The target is a bacterial RelE/ParE family toxin from a type II toxin-antitoxin system: MEKSKVLIFPSAKRDLQEIVDYINQQSSFDDVTLYDELVNSIGLLSQMPMRHPSIKNPLLRAKGYRVLVVRSYLVFYVVIGNVVQIRRILHGKRRYEFLL

The starting binder is a nanobody: QVQLVESGGGVVQPGRSLRLSCAASGFSGYGATEGWYRQAPGKQRELVASIDSGDVNTNYADSVKGRFTISRDNSKNTMYLQMNSLKPEDTAVYYCAKFALGFTELESYWGQGTQVTVSS

A model of the two together, with the target as the first chain:
Amino acid sequence: MEKSKVLIFPSAKRDLQEIVDYINQQSSFDDVTLYDELVNSIGLLSQMPMRHPSIKNPLLRAKGYRVLVVRSYLVFYVVIGNVVQIRRILHGKRRYEFLL
Amino acid sequence: QVQLVESGGGVVQPGRSLRLSCAASGFSGYGATEGWYRQAPGKQRELVASIDSGDVNTNYADSVKGRFTISRDNSKNTMYLQMNSLKPEDTAVYYCAKFALGFTELESYWGQGTQVTVSS
Repeated sequence: MEKSKVLIFPSAKRDLQEIVDYINQQSSFDDVTLYDELVNSIGLLSQMPMRHPSIKNPLLRAKGYRVLVVRSYLVFYVVIGNVVQIRRILHGKRRYEFLL
Repeated sequence: QVQLVESGGGVVQPGRSLRLSCAASGFSGYGATEGWYRQAPGKQRELVASIDSGDVNTNYADSVKGRFTISRDNSKNTMYLQMNSLKPEDTAVYYCAKFALGFTELESYWGQGTQVTVSS
């Protein structure tokens, strides 16, 4: 099986819950589809975990971080063996280097 | 045990239509997103179309908008992709997939794929 296991770290699960809470407060069509787009984009990592670029920050790159962009959100993950670890899902305007 | 089986692929001329089916059995993922993905030789697998668990929202890749339509028949546990006005660049292996977010991992279910070839 060529499928990688995709783990959602507790911190990323919490981040996702915050996004869901934000969506529940919105009436915009674009915001309603954000959750599905996030799940679909993360799901693709099970097939091609190295498909997105390494993070540009040198310290975070040394830790193996890669970034997947979904609209204004950044999904930070690392790949260790056959496991994709989703570490954080943060808005792109945040100073995320201190959160990783 | 969840199994997804695609069917309906084939070789067709440009401008023609095909309808793909994805039959699911042993389904266990409530709240799952469902979709069609495709992969051409030497390229990354990409989303073609998806439909949310409530059948309310659909999402399409820009390259297929207006030509492809995703739909689902819950009574048959089957998802469809109607592909109209096919072009040579639509040539790929098409996969159906379901993704369900669990407590500690995202569960992913993939079919084995069906080949679509558009050539004159």

The site combines a helix and a neighboring strand. Along the target helix, from Thr33 to Gln47, the nanobody lays parts of all three CDR loops and framework residues Tyr37, Arg45 and Trp110. CDR3 also runs beside the strand, where binder Thr104 and Leu106 pair their backbones with target Ile8 and Val6.

Numbering is sequential along each chain, not by an antibody scheme. All structures and binding effects here are computed predictions, with no laboratory measurement behind them. Each candidate is compared with the working design, the best one so far.

## Candidate 1: Gly102→Tyr

Binder Gly102, in CDR3, hydrogen-bonds through its backbone to target Lys13. With tyrosine there, predicted affinity decreases sharply, and the starting design stays. No reliable binding mode emerges, perhaps because the loop needs glycine's small size or backbone freedom.

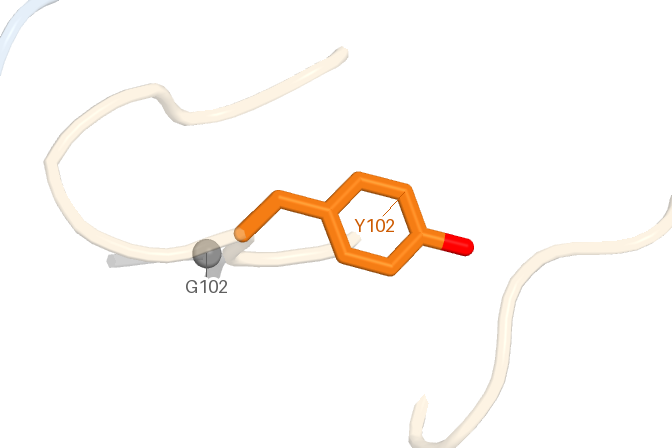
Gly102→Tyr, with no target residue near enough to draw; close-ups show old side chains in gray, new ones in orange and target residues in blue. The close-ups each come from a single predicted structure, whose polar contacts are dashed; some don't hold up in repeat predictions, and the text doesn't count them.

## Candidate 2: Ser50→Tyr

In CDR2, Ser50 hydrogen-bonds to target Asn40. Predicted affinity is essentially unchanged, and serine stays. The ring rests against target Asp36 and Asn40, so added packing may offset the lost bond.

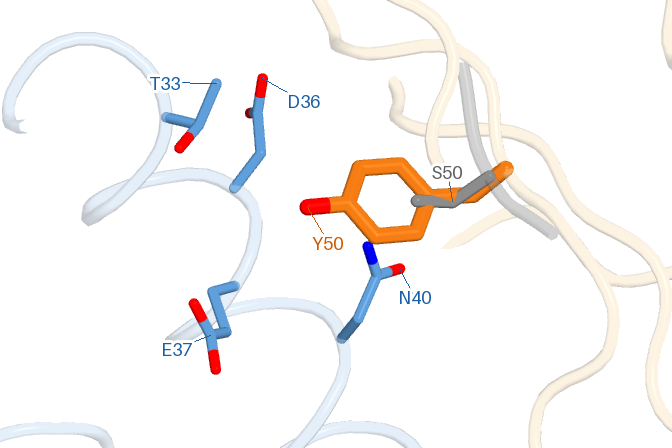
Ser50→Tyr with target Thr33, Asp36, Glu37 and Asn40.

## Candidate 3: Thr33→Tyr, Leu101→Tyr, Gly102→Gln

Binder Thr33, in CDR1, sits against target Asp36 and Val39 and hydrogen-bonds to Asn40. In CDR3, Leu101 touches target Ile8, next to the bond from Gly102 to target Lys13. Predicted affinity decreases greatly, and none of the changes is kept. The nanobody can no longer be placed with confidence. Crowding is plausible, since all three residues grow, but no one change can be blamed.

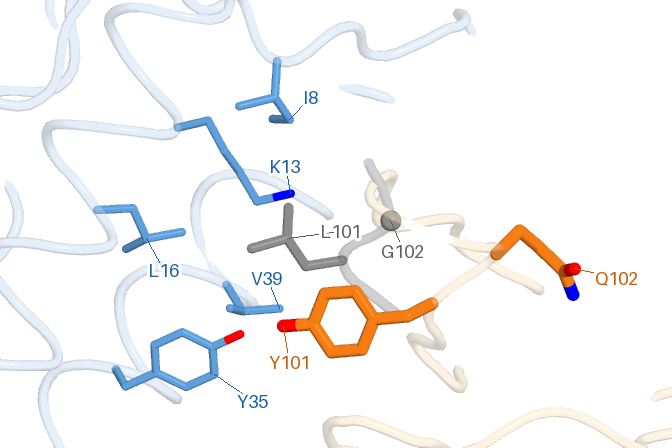
Leu101→Tyr and Gly102→Gln, overlaid on the earlier pose, with target Ile8, Lys13, Leu16, Tyr35 and Val39.

## Candidate 4: Thr33→Gly, Val56→Gly, Asn57→Gly

Binder Thr33 lies on the helix. In CDR2, Asn57 touches the target's own Thr33, while Val56 has no regular partner. Predicted affinity decreases, so the working design stands. Gly33 only grazes target Asp36 and Asn40, and neither CDR2 glycine holds a contact. Binder Ala32 now reaches target Tyr35 and Val39, apparently too little to repay the lost packing and added flexibility.

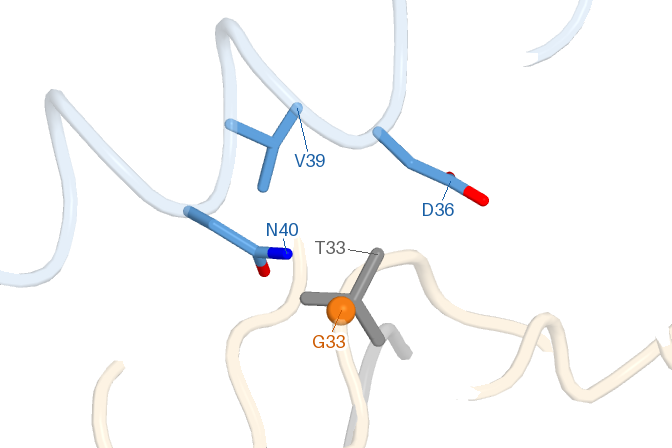
Thr33→Gly with target Asp36, Val39 and Asn40.

## Candidate 5: Phe103→Asp

Phe103 of CDR3 engages target Lys13 through a backbone hydrogen bond. Predicted affinity increases, and Asp103 enters the working design. The aspartate makes only glancing contact with the lysine, so direct contacts do not explain the gain. It may help to replace an unused hydrophobic ring with a negative charge near a positive one.

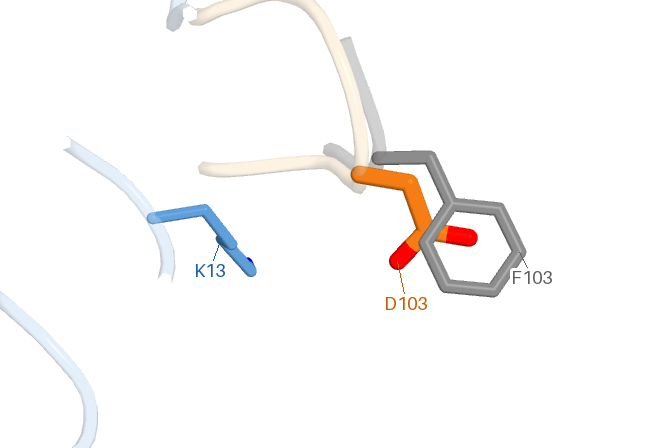
Phe103→Asp with target Lys13.

## Candidate 6: Thr33→Arg

This time binder Thr33, the neighbor of target Asp36, Val39 and Asn40, changes alone. The result is a large decrease in predicted affinity, and threonine stays. Arginine forms a salt bridge with Asp36 but gives up the Val39 contact and the Asn40 hydrogen bond, while binder Glu105 comes off target Leu7. A close fit seems to matter more here than charge pairing.

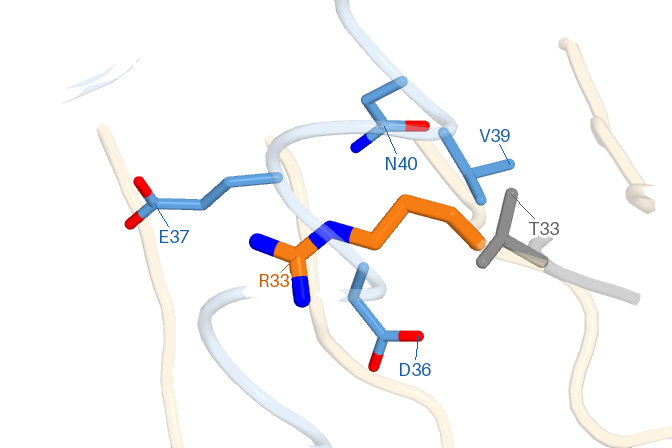
Thr33→Arg with target Asp36, Glu37, Val39 and Asn40.

## Candidate 7: Thr33→Val

Valine puts a methyl in place of the hydroxyl of binder Thr33, a hydrogen-bond partner of target Asn40. Predicted affinity holds about level, and the change is not adopted. Packing against target Asp36 and Val39 survives, and binder Tyr37 now bonds to Asn40. The compact, branched shape is probably what this position needs.

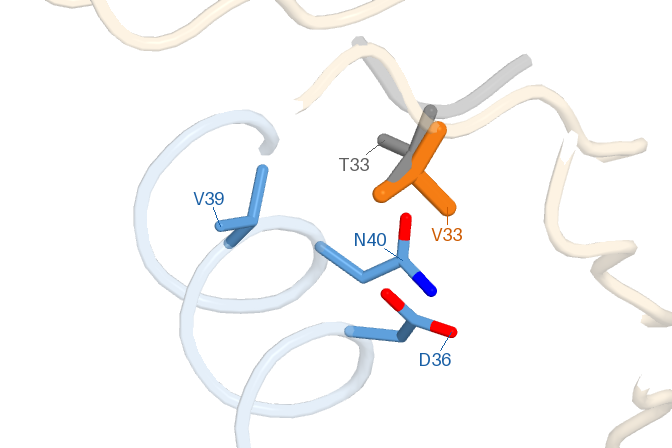
Thr33→Val with target Asp36, Val39 and Asn40.

## Candidate 8: Thr33→Val, Gly54→Arg, Asp55→Ser

The same change at the helix comes with two in CDR2, where Gly54 and Asp55 have no lasting target contact. Predicted affinity again hardly moves, and nothing is carried forward. Val33 and Tyr37 behave as before, Arg54 brushes target Tyr35, and Ser55 stays free. The CDR2 pair appears to add little in this setting.

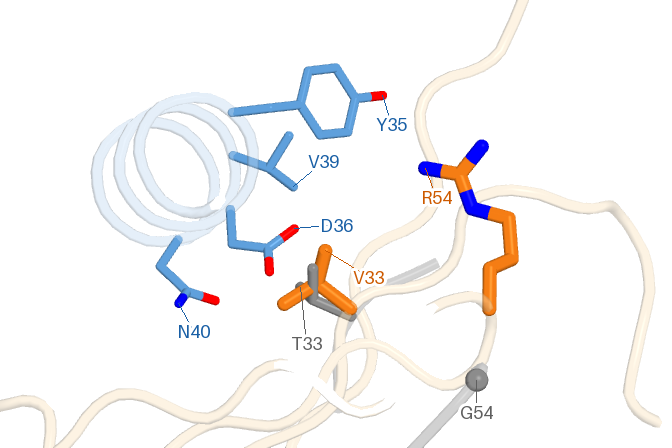
Thr33→Val and Gly54→Arg with target Tyr35, Asp36, Val39 and Asn40.

## Candidate 9: Thr33→His, Thr104→Asn, Ser108→Asp

Besides binder Thr33 on the helix, two CDR3 residues change. Thr104 pairs with the backbone of target Ile8, and Ser108 hydrogen-bonds to target Lys3 and Ser46. Predicted affinity decreases steeply, and the set is discarded. The modelled complex is too uncertain to read, and disturbing any of these attachment points could be responsible.

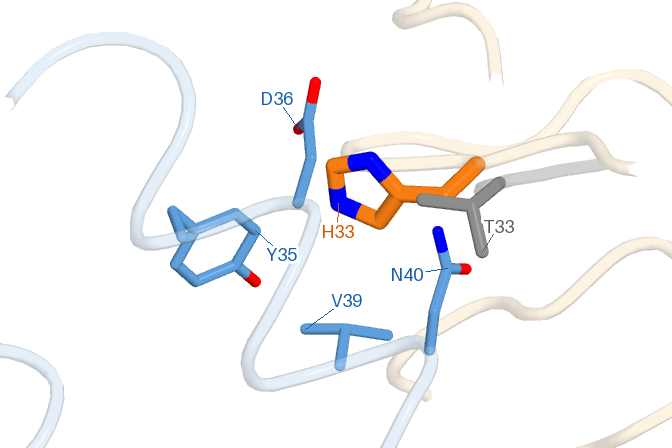
Thr33→His with target Tyr35, Asp36, Val39 and Asn40.

## Candidate 10: Leu101→Ala

In the working design, binder Leu101 nestles among target Ile8, Leu16 and Tyr35. Shortening it brings a large decrease in predicted affinity, so leucine remains. Alanine scarcely reaches Ile8 and Tyr35 and loses Leu16, which suggests that this hydrophobic patch needs a side chain long enough to cover it.

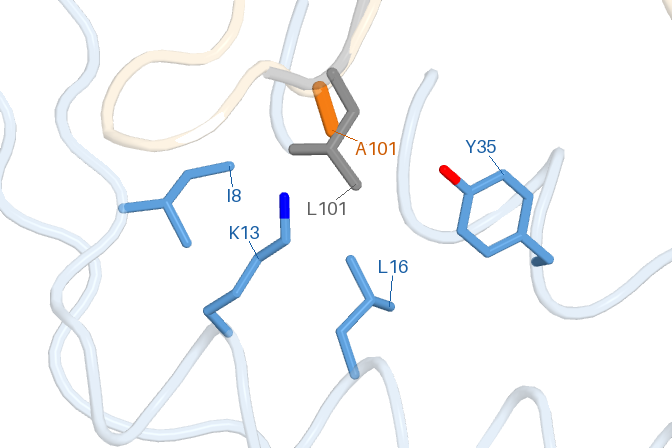
Leu101→Ala with target Ile8, Lys13, Leu16 and Tyr35.

## Candidate 11: Tyr30→Ser, Gly54→Arg, Asp55→Ser

The CDR2 pair returns with a change at Tyr30 in CDR1. None of the three old residues consistently touches the target. Predicted affinity increases, and all three changes join the working design. The new residues make no stable contacts either, leaving the gain unexplained. Candidate 8 hints that Ser30 matters, but that candidate also carries Val33, and Ser30 is never tested alone.

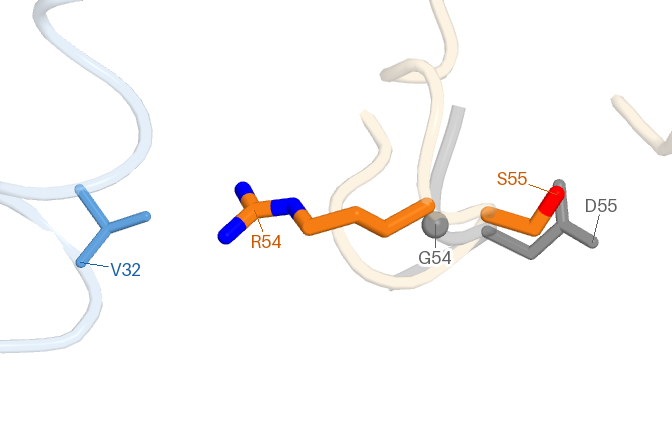
Gly54→Arg and Asp55→Ser with target Val32.

## Candidate 12: Thr33→Gln, Leu101→Tyr, Gly102→Pro

Binder Thr33 meets target Asp36 and Asn40, Leu101 covers target Ile8 and Tyr35, and Gly102 bonds to target Lys13. Replacing them decreases predicted affinity sharply, and the working design is retained. No dependable complex is found. The larger side chains may not fit, or proline may distort the loop, and these effects cannot be separated.

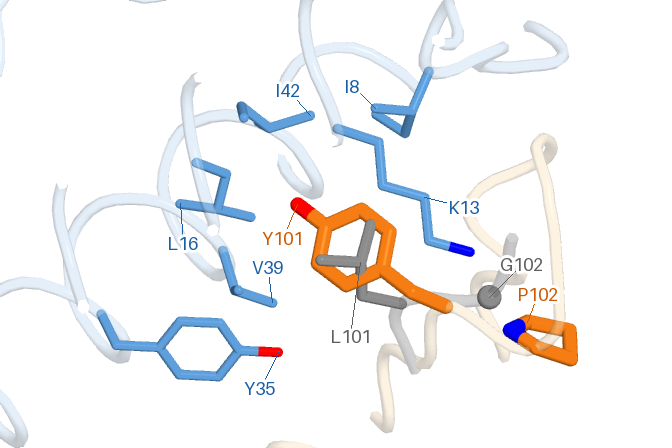
Leu101→Tyr and Gly102→Pro with target Ile8, Lys13, Leu16, Tyr35, Val39 and Ile42.

## Candidate 13: Asp52→Lys, Asn59→Phe, Leu101→Arg

In CDR2, Asp52 lies near the like charge of target Asp36, and Asn59 hydrogen-bonds to target Glu37. Binder Leu101 occupies the hydrophobic patch. Predicted affinity decreases heavily, and all three changes are dropped. The nanobody's placement becomes uncertain. A charge in that patch is a plausible cause, though either CDR2 change could contribute.

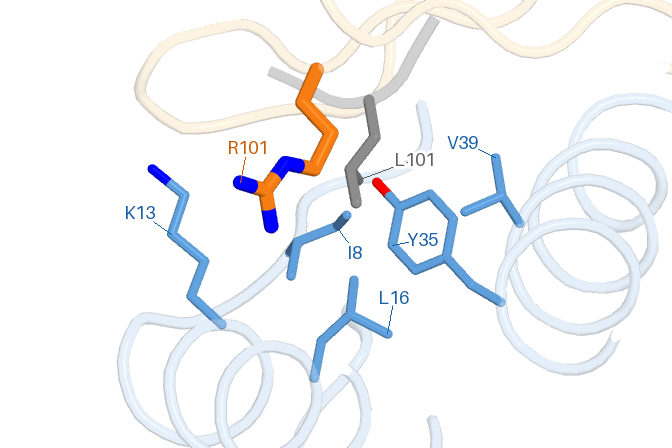
Leu101→Arg with target Ile8, Lys13, Leu16, Tyr35 and Val39.

## Candidate 14: Gly31→Pro, Asp52→Ser, Ala100→Phe

Binder Asp52 still faces target Asp36, while Gly31 in CDR1 and Ala100 in CDR3 have no persistent partners. Predicted affinity increases, and this becomes the working design. Ser52 hydrogen-bonds to Asp36, and binder Ala32 and Thr33 gain packing against target Val39 and Asn40, respectively. Trading repulsion for a hydrogen bond is an attractive explanation. However, Pro31 and Phe100, though they stay off the target, may help by shaping their loops.

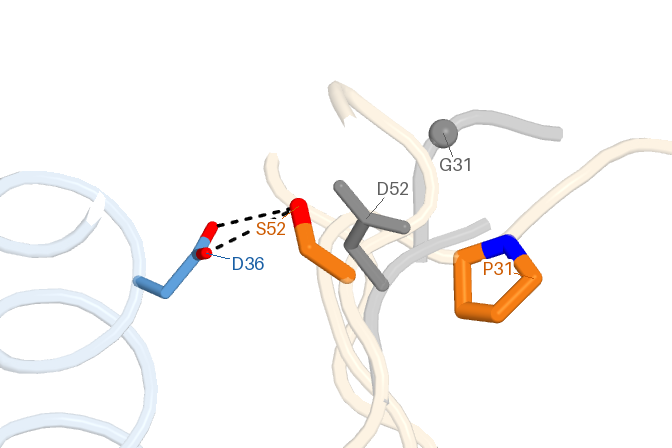
Asp52→Ser and Gly31→Pro with target Asp36.

## Candidate 15: Phe99→Gln

The ring of CDR3 Phe99 lies over target Asn40 and Gly43. With glutamine, predicted affinity decreases, and phenylalanine is kept. Gln99 touches target Val39 instead, and other contacts shift. Binder Leu106 trades target Val6 for Ile8, Ser108 gains a bond to the backbone of target Gly43, and Ala32 and Leu101 lose target Val39 and Ile8, respectively. A broad ring probably suits the flat spot that glycine leaves on the helix and helps seat the neighboring residues.

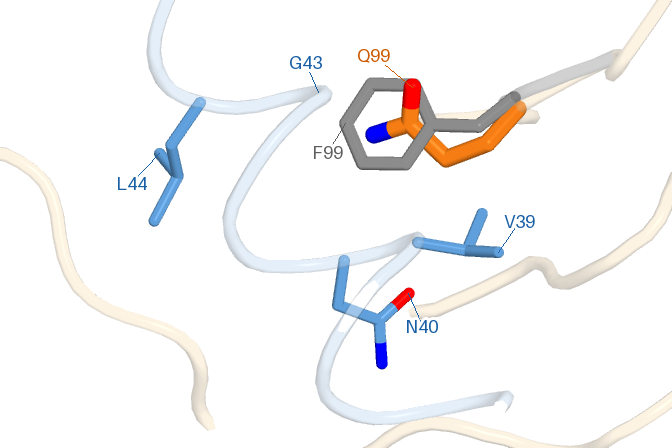
Phe99→Gln with target Val39, Asn40, Gly43 and Leu44.

## Candidate 16: Glu105→Asp

Glu105 of CDR3 forms a salt bridge with target Lys5 and leans on target Leu7. Predicted affinity stays about the same, and glutamate remains. The shorter aspartate keeps the Leu7 contact but loses the bridge, and binder Leu101 slips off target Ile8. The bridge seems to contribute little, as is common for surface ion pairs.

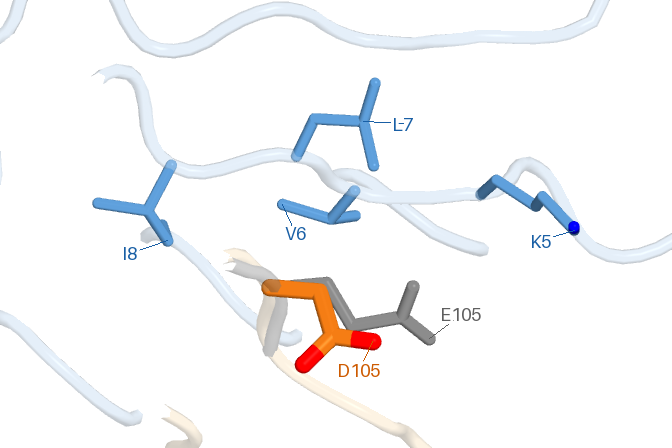
Glu105→Asp with target Lys5, Val6, Leu7 and Ile8.

## The final design

The best design overall is candidate 14: QVQLVESGGGVVQPGRSLRLSCAASGFSGSPATEGWYRQAPGKQRELVASISSRSVNTNYADSVKGRFTISRDNSKNTMYLQMNSLKPEDTAVYYCAKFFLGDTELESYWGQGTQVTVSS

It carries Tyr30→Ser, Gly31→Pro, Asp52→Ser, Gly54→Arg, Asp55→Ser, Ala100→Phe and Phe103→Asp. Its predicted affinity is far above that of the starting nanobody. The interface is modelled with confidence, and in it binder Arg54 rests against target Tyr35.

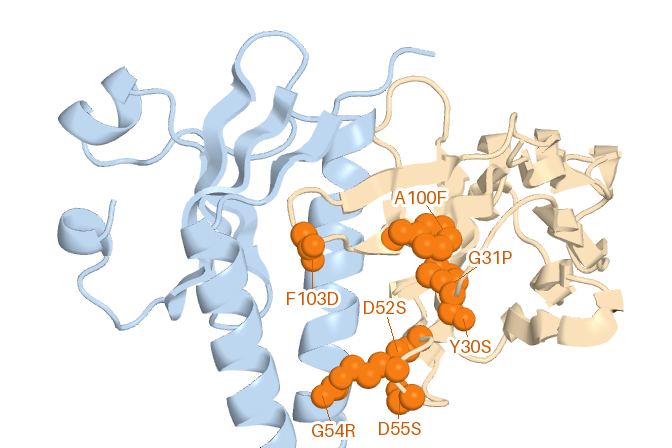
The final complex, with the target in pale blue, the binder in pale orange and side chains that differ from the start as orange spheres.

## What this target wants

The predictions favor a binder that holds both strand and helix. On the strand, binder Thr104 and Leu106 supply backbone pairing. At the far end of the helix, framework Tyr37, Gln44, Arg45 and Trp110 cover the region around target Leu44, Gln47 and Met48, although no candidate tests those residues.

Single changes give the clearest preferences. Binder position 101 favors a hydrophobic side chain of leucine's reach, position 99 a ring over target Gly43, and position 33 a compact branched residue, threonine or valine. Aspartate is preferred to phenylalanine at 103, near target Lys13. With less certainty, position 52 favors a small neutral hydrogen-bond donor opposite target Asp36. Positions 50 and 105 tolerate the alternatives tried.

The predictions argue against trimming binder Leu101, putting a bulky residue in place of Gly102, exchanging Phe99 for a flexible polar chain, or lengthening the side chain at 33, even when that gains a salt bridge.